# Editing a minibinder against SsrA-binding protein

The target was SsrA-binding protein from an unclassified member of Candidatus Omnitrophota.

Target sequence: MTGQEEVELVARNPTAGRDFYILETVEAGLVLQGAEVKSIRAHRVHLRDSFARMDGPGITLYNLEISPYAQAGSFAPEPKRPRRLLLHKAQIARLTAQVSQLGMTLIPTKLYFKRGYAKIELGVAKGKKTFDKRETIRRREADREMARALKSRGHASR

Starting binder: DIETALEVLEDFVRDRDIGALEDFFDRFAEKHGGSDDPRVRAIRVLFFLVLLAEIFGESVERVREALRELARVLRDDPRLRRRAERLLREYQ

The predicted pose of the binder on its target:
Amino acid sequence: MTGQEEVELVARNPTAGRDFYILETVEAGLVLQGAEVKSIRAHRVHLRDSFARMDGPGITLYNLEISPYAQAGSFAPEPKRPRRLLLHKAQIARLTAQVSQLGMTLIPTKLYFKRGYAKIELGVAKGKKTFDKRETIRRREADREMARALKSRGHASR
Amino acid sequence: DIETALEVLEDFVRDRDIGALEDFFDRFAEKHGGSDDPRVRAIRVLFFLVLLAEIFGESVERVREALRELARVLRDDPRLRRRAERLLREYQ
Repeated sequence: MTGQEEVELVARNPTAGRDFYILETVEAGLVLQGAEVKSIRAHRVHLRDSFARMDGPGITLYNLEISPYAQAGSFAPEPKRPRRLLLHKAQIARLTAQVSQLGMTLIPTKLYFKRGYAKIELGVAKGKKTFDKRETIRRREADREMARALKSRGHASR
Repeated sequence: DIETALEVLEDFVRDRDIGALEDFFDRFAEKHGGSDDPRVRAIRVLFFLVLLAEIFGESVERVREALRELARVLRDDPRLRRRAERLLREYQ
């Protein structure tokens, strides 16, 4: 069993691939409070509508919902509290550049345990929602037709 | 699968079927989104930038840069490299 990593999938983001073009993914650590770990192992977690953002030198995950475990009582953490992600400095720099370039965003795709630690698969993504995707496509086609016509007229012009 | 990716893009230049392009990208990115293989990454970046150019009106020059990078990482396979170079000349 040399070199094999054990991964325990806990949750997928059900809308990530549907709503986003995902260029690439990167693994991040997820900073949790002790009671939250128990909730996640019971699959009391929801990734829908969550996103990550650069917050100063780091990256914070927003709208991750971890439902309280019943025995936590009044000391249970806020279910949707912002949570810091753990990444290397070089990874943060690269993600910062990608996000500011081309209007991309950071979307969690999966939550899992790896070697006993909670991990988030973080996707660098562009939203598929468009205000007028069909019109943009039509403009692109029209631009190509005009370019081809101008080349043909350039040869044929006296 | 590099050759399949090139075929999809060659077909797109010819038929401009954006749906087929999107479908391929989504499957490829799902399977290979975390891959460190330079050739796989070059393909992933290329298709992503083609989609941005075609759907969102982003720069075609970024697509040309991605095609040059694909040709560079395919340097050890001259047949595939020349197909990428032809796409670079043909893509508008």

All structures and effects on binding described here were computed, and none has been tested experimentally.

## Round 1: R44L

R44L, in the binder's third helix, sharply decreased predicted affinity. The arginine had rested against target L23, hydrogen-bonded to its backbone and formed a salt bridge with target E24. Leucine can make neither polar interaction, which may be why the variant could not be placed reliably on the target. The starting design remained the parent sequence.

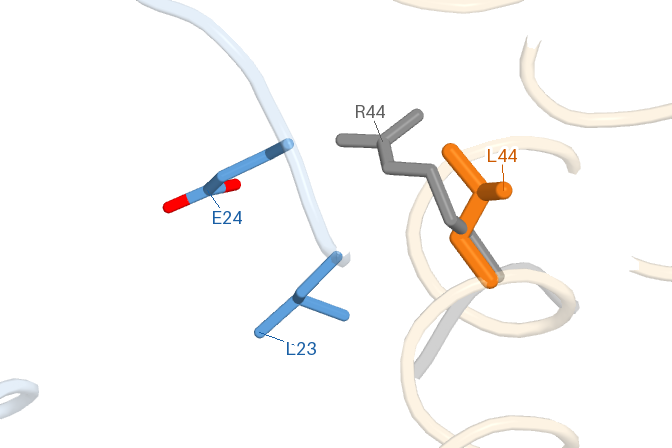
R44L beside target L23 and E24, with the old side chain in gray, the new one in orange and target residues in blue. In every panel, a dashed line is a polar contact in that particular model; the discussion ignores those that don't recur across predictions.

## Round 2: F25H

Predicted affinity increased with F25H in helix 2. The phenylalanine had lain against target Y21 and I22. Histidine kept the Y21 contact and hydrogen-bonded to the I22 backbone, suggesting that a ring with polar atoms suited this target strand. Nearby, binder V45 gained contact with target L23, and binder F48 with target I22. The edit joined the parent sequence.

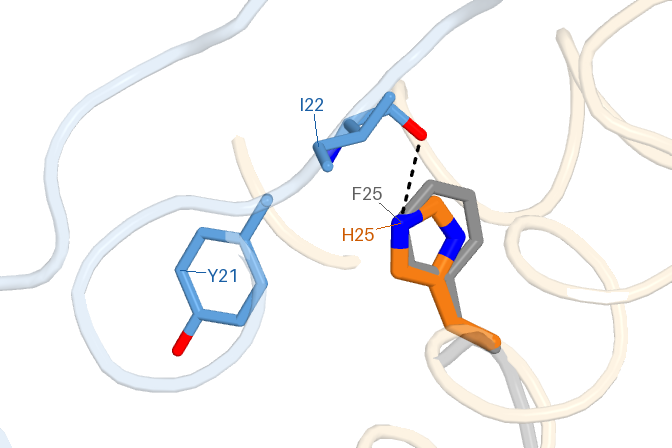
F25H with target Y21 and I22.

## Round 3: E22S/I55A/E58Q

E22S/I55A/E58Q brought a large decrease in predicted affinity and was discarded. In the parent sequence, E22 had a hydrogen bond to target Y21 and a salt bridge to target K133. Binder I55 also touched Y21, while binder E58 met target L102. The variant, with two side chains shortened and two charges removed, had no convincing bound arrangement. No single edit could be blamed.

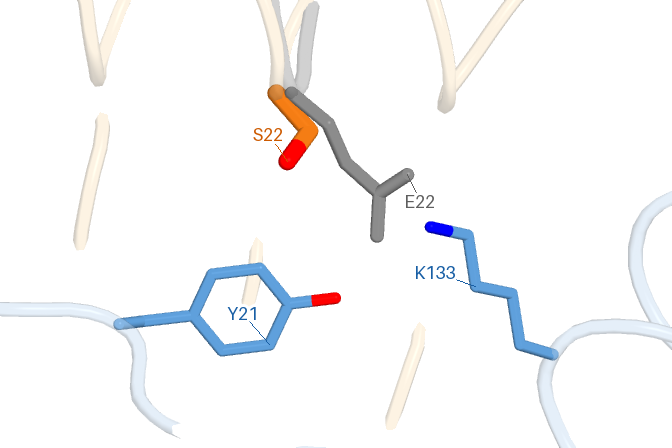
The E22S edit near target Y21 and K133.

## Round 4: L52A

With L52A in helix 3, predicted affinity decreased steeply. The leucine had fitted against target L102 and K126, and alanine was probably too short to reach them. The binder's placement became uncertain, and L52 stayed.

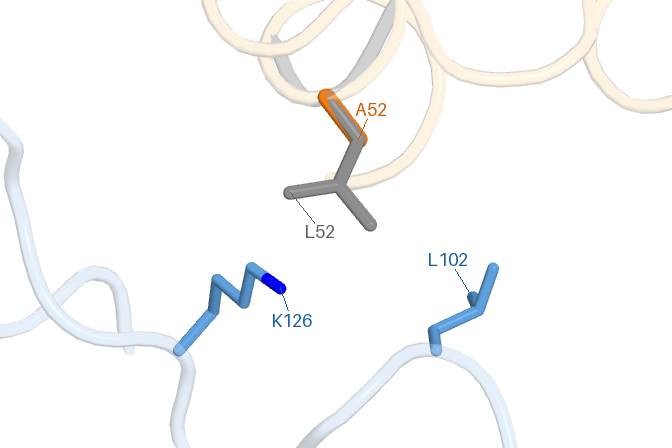
L52A alongside target L102 and K126.

## Round 5: F56N

F56N, also in helix 3, decreased predicted affinity. The ring had contacted target Y21, K126 and K129. Asparagine kept only K129 and added a hydrogen bond to the backbone of target G127. Binder E58 gained a salt bridge to target K126, but binder D26 lost its bridge to target K128, and binder L52 parted from target L102. The new polar contacts apparently did not cover the losses, and the parent sequence was unchanged.

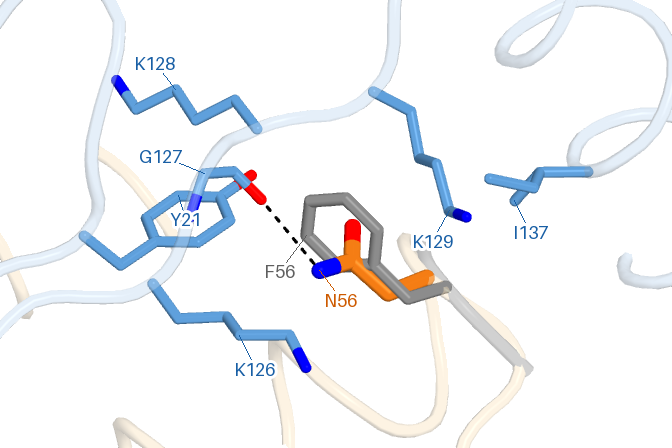
F56N among target Y21, K126, G127, K128 and K129.

## Round 6: E69M

A large decrease in predicted affinity followed E69M in helix 4, and the edit was dropped. Binder E69 had no consistent partner on the target, yet the variant lacked a dependable binding position. The contacts did not explain this result.

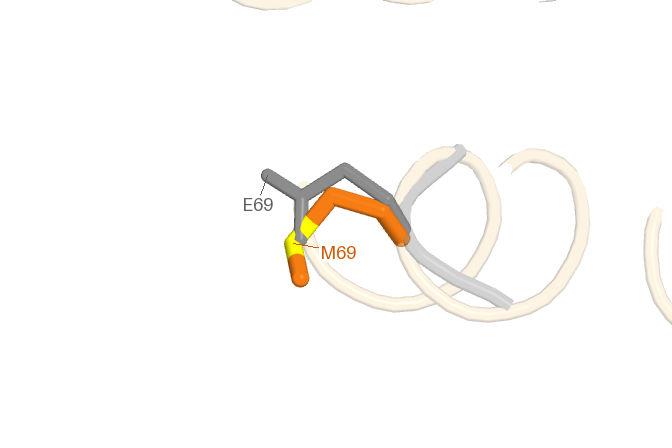
E69M, with no target residue close enough to be drawn.

## Round 7: F48V

Predicted affinity decreased greatly with F48V. From helix 3, the phenylalanine had spanned target Y21, I22, L23, M104 and K126, a patch rich in nonpolar atoms. Valine is hydrophobic too, but likely too small to cover that surface. No clear bound position emerged, and F48 was retained.

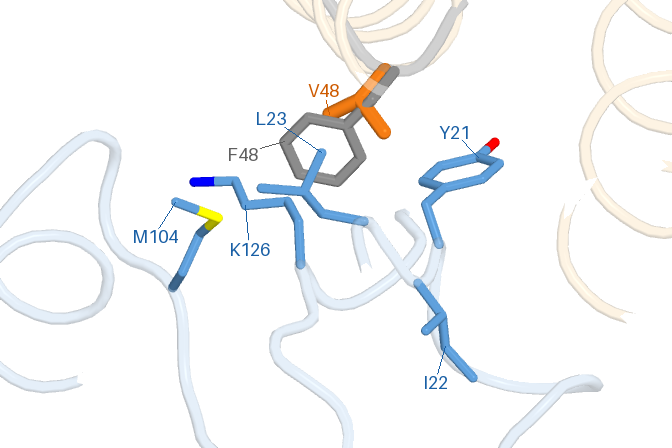
F48V facing target Y21, I22, L23, M104 and K126.

## Round 8: E22M

E22M in helix 2 caused a steep decrease in predicted affinity. Methionine has roughly the reach of glutamate, but cannot reproduce its salt bridge to target K133 and is a poor hydrogen-bond partner for target Y21. The modeled complex became unreliable, suggesting that length alone was insufficient here. The parent sequence kept E22.

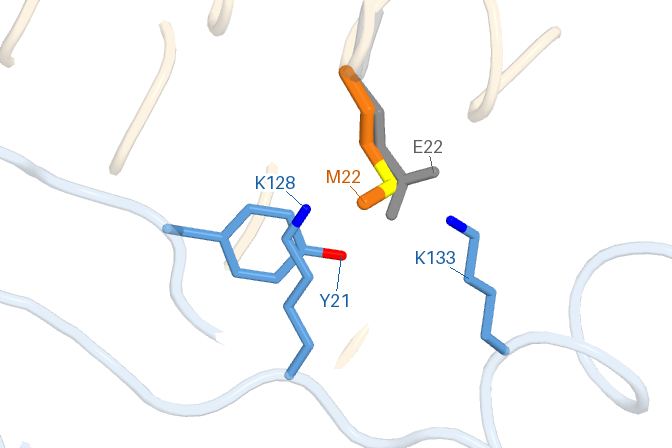
E22M near target Y21, K128 and K133.

## Round 9: D17M

The loop edit D17M strongly decreased predicted affinity and was set aside. The aspartate had made no lasting contact with the target, so the contacts offered no explanation for the variant's uncertain placement.

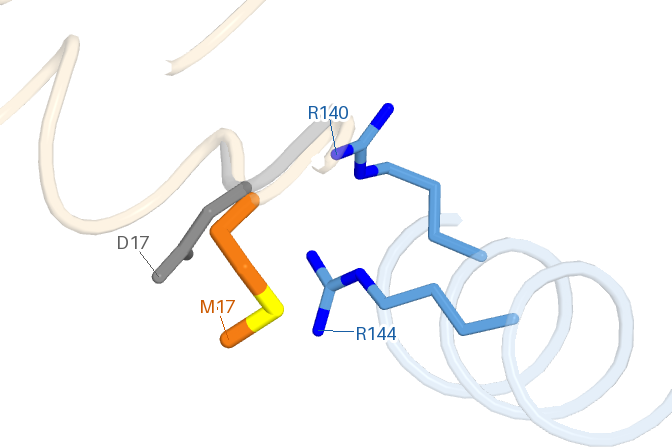
D17M with target R140 and R144.

## Round 10: I55R

I55R in helix 3 increased predicted affinity. Isoleucine had simply leaned on target Y21, whereas arginine kept that contact, hydrogen-bonded to the tyrosine and reached target F131. Its long stem and polar tip may have suited these aromatic neighbors. The binder shifted, and its E22 lost the salt bridge to target K133. R55 was carried forward alongside H25.

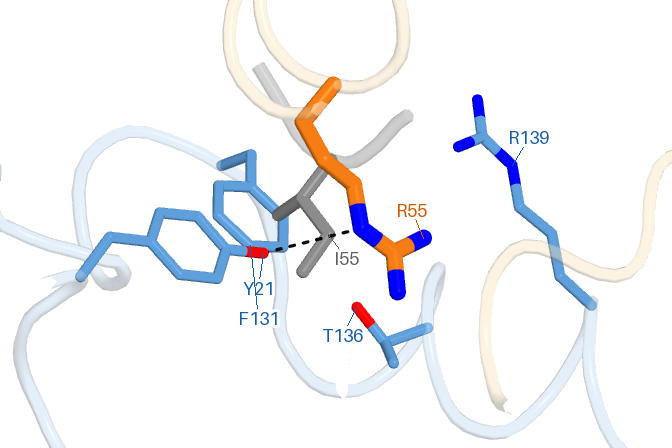
I55R among target Y21, F131, T136 and R139.

## Round 11: E22A/H25L/F56L

Together, E22A/H25L/F56L decreased predicted affinity by a wide margin. Binder E22 had been hydrogen-bonded to target Y21 and, by now, paired with target R140. Binder H25 had bonded to the backbone of target I22, while binder F56 lay against target Y21, K126, T130 and F131. Losing the polar groups, the phenyl ring or both could explain why no credible complex was found. None of the edits was kept.

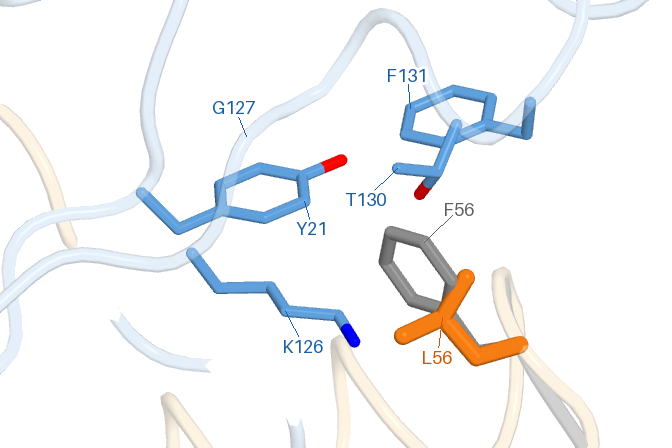
The F56L edit beside target Y21, K126, G127, T130 and F131.

## Round 12: F56N

On the parent sequence containing R55, F56N decreased predicted affinity. Asparagine gave up the ring's packing for contact with target K129 and hydrogen bonds to the backbone of target G127 and K129. The binder moved, and its E58 again paired with target K126.

However, binder H25, D26 and L52 lost their respective contacts with target Y21, K128 and L102, and binder R41 approached the similarly charged target R94. These costs seemed to outweigh the new bonds, and the variant was not adopted.

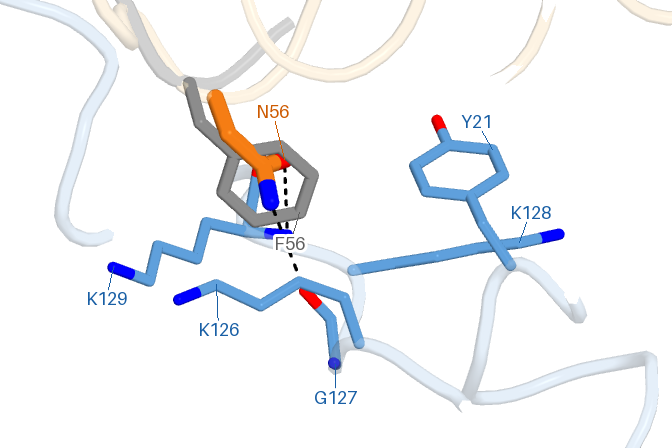
F56N with target Y21, K126, G127, K128 and K129.

## Round 13: L52A

Repeated with R55 present, L52A produced a large decrease in predicted affinity. The leucine had still been touching target L102 and K126, and trimming it again left the binder without a well-defined position. This strengthened the inference that its bulk mattered, and the parent sequence stood.

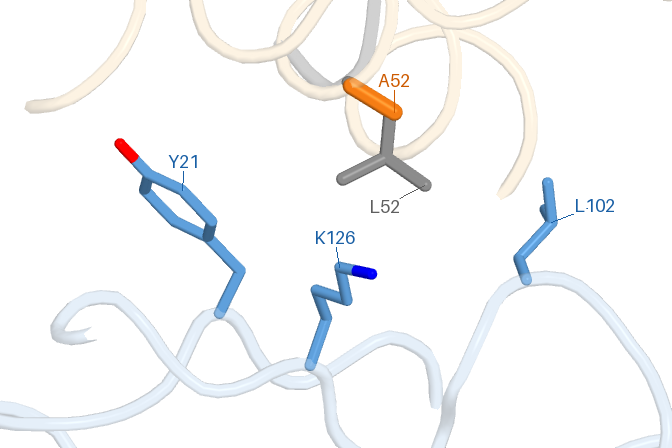
L52A near target Y21, L102 and K126.

## Round 14: F48T/F56V/R62K

For F48T/F56V/R62K, predicted affinity decreased sharply. The edits removed two binder rings that had contacted target Y21 and K126, and replaced a helix 4 arginine that had touched target L102. The variant could not be positioned with confidence and was discarded. Round 7 made the loss of F48 a plausible cause, although F48T was never tested alone.

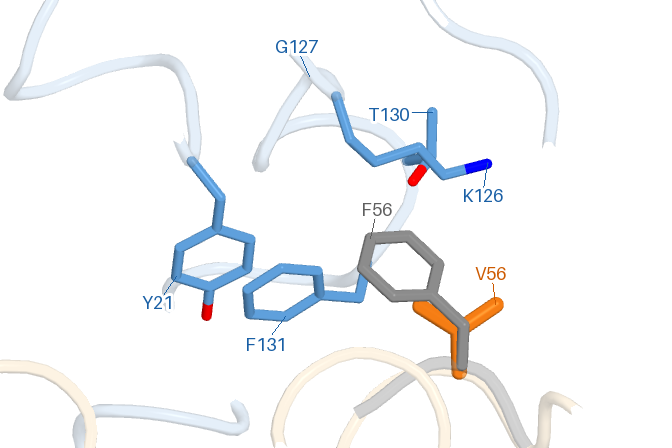
The F56V edit among target Y21, K126, G127, T130 and F131.

## Round 15: A29I/F56N/E65R

A29I/F56N/E65R increased predicted affinity, and all three edits were kept. In helix 2, binder A29 had only grazed target I22, whereas the larger isoleucine settled against it. Binder N56 traded the ring's contacts for a hydrogen bond to the backbone of target G127 and packing with target K129. Binder position 65 had no persistent target contact before or after.

As the binder shifted, its E30 gained salt bridges to target R12 and K110, and its E58 to target K126. Binder H25, D26 and L52 lost the same contacts as in round 12. Because F56N alone had decreased predicted affinity in this parent sequence, A29I, E65R or both evidently made the difference. Better contact along helix 2 was a plausible reason, but neither edit was isolated.

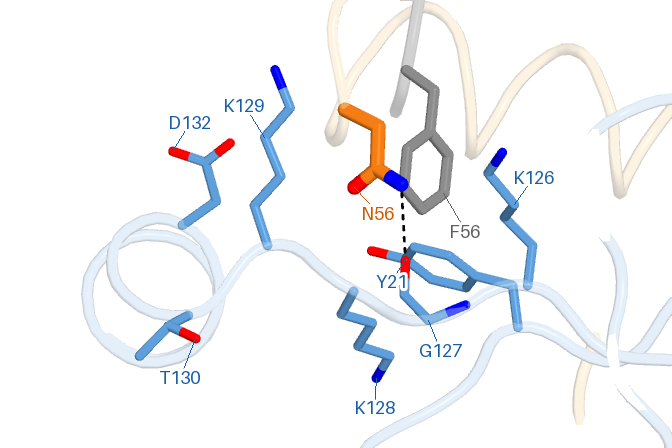
The F56N edit near target Y21, K126, G127, K128, K129, T130 and D132.

## The final design: F25H/A29I/I55R/F56N/E65R

The round 15 design was the best overall, with a confidently modeled interface and a large increase in predicted affinity over the start.

Final binder: DIETALEVLEDFVRDRDIGALEDFHDRFIEKHGGSDDPRVRAIRVLFFLVLLAERNGESVERVRRALRELARVLRDDPRLRRRAERLLREYQ

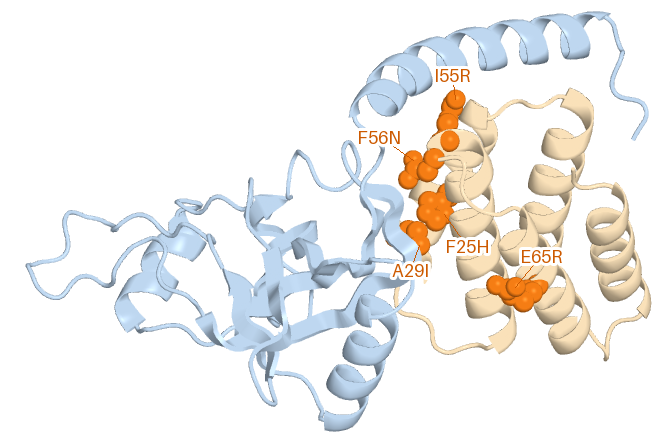
The final complex, with the target in pale blue, the binder in pale orange and side chains that differ from the start as orange spheres.

## What this target wants from a binder

The predictions favored a binder that covered the target strand from Y21 to T25 with both packing and backbone hydrogen bonds. On binder helix 3, that meant a broad aromatic side chain at 48, leucine's bulk at 52 against neighboring target K126, and arginine at 44 to engage target L23 and E24. Arginine was also preferred to isoleucine at binder position 55, beside target Y21.

On helix 2, the models favored glutamate at 22 and histidine at 25, hydrogen-bonding to target Y21 and the target I22 backbone respectively. Binder I29, N56 and R65 were supported only as a set, accompanied by salt bridges from binder E30 and E58 to basic target residues.

The predictions argued against shrinking binder F48 or L52, making binder E22 or R44 nonpolar, and introducing F56N alone. They also disfavored methionine at binder positions 17 and 69, so a residue without a steady target contact was not necessarily safe to edit.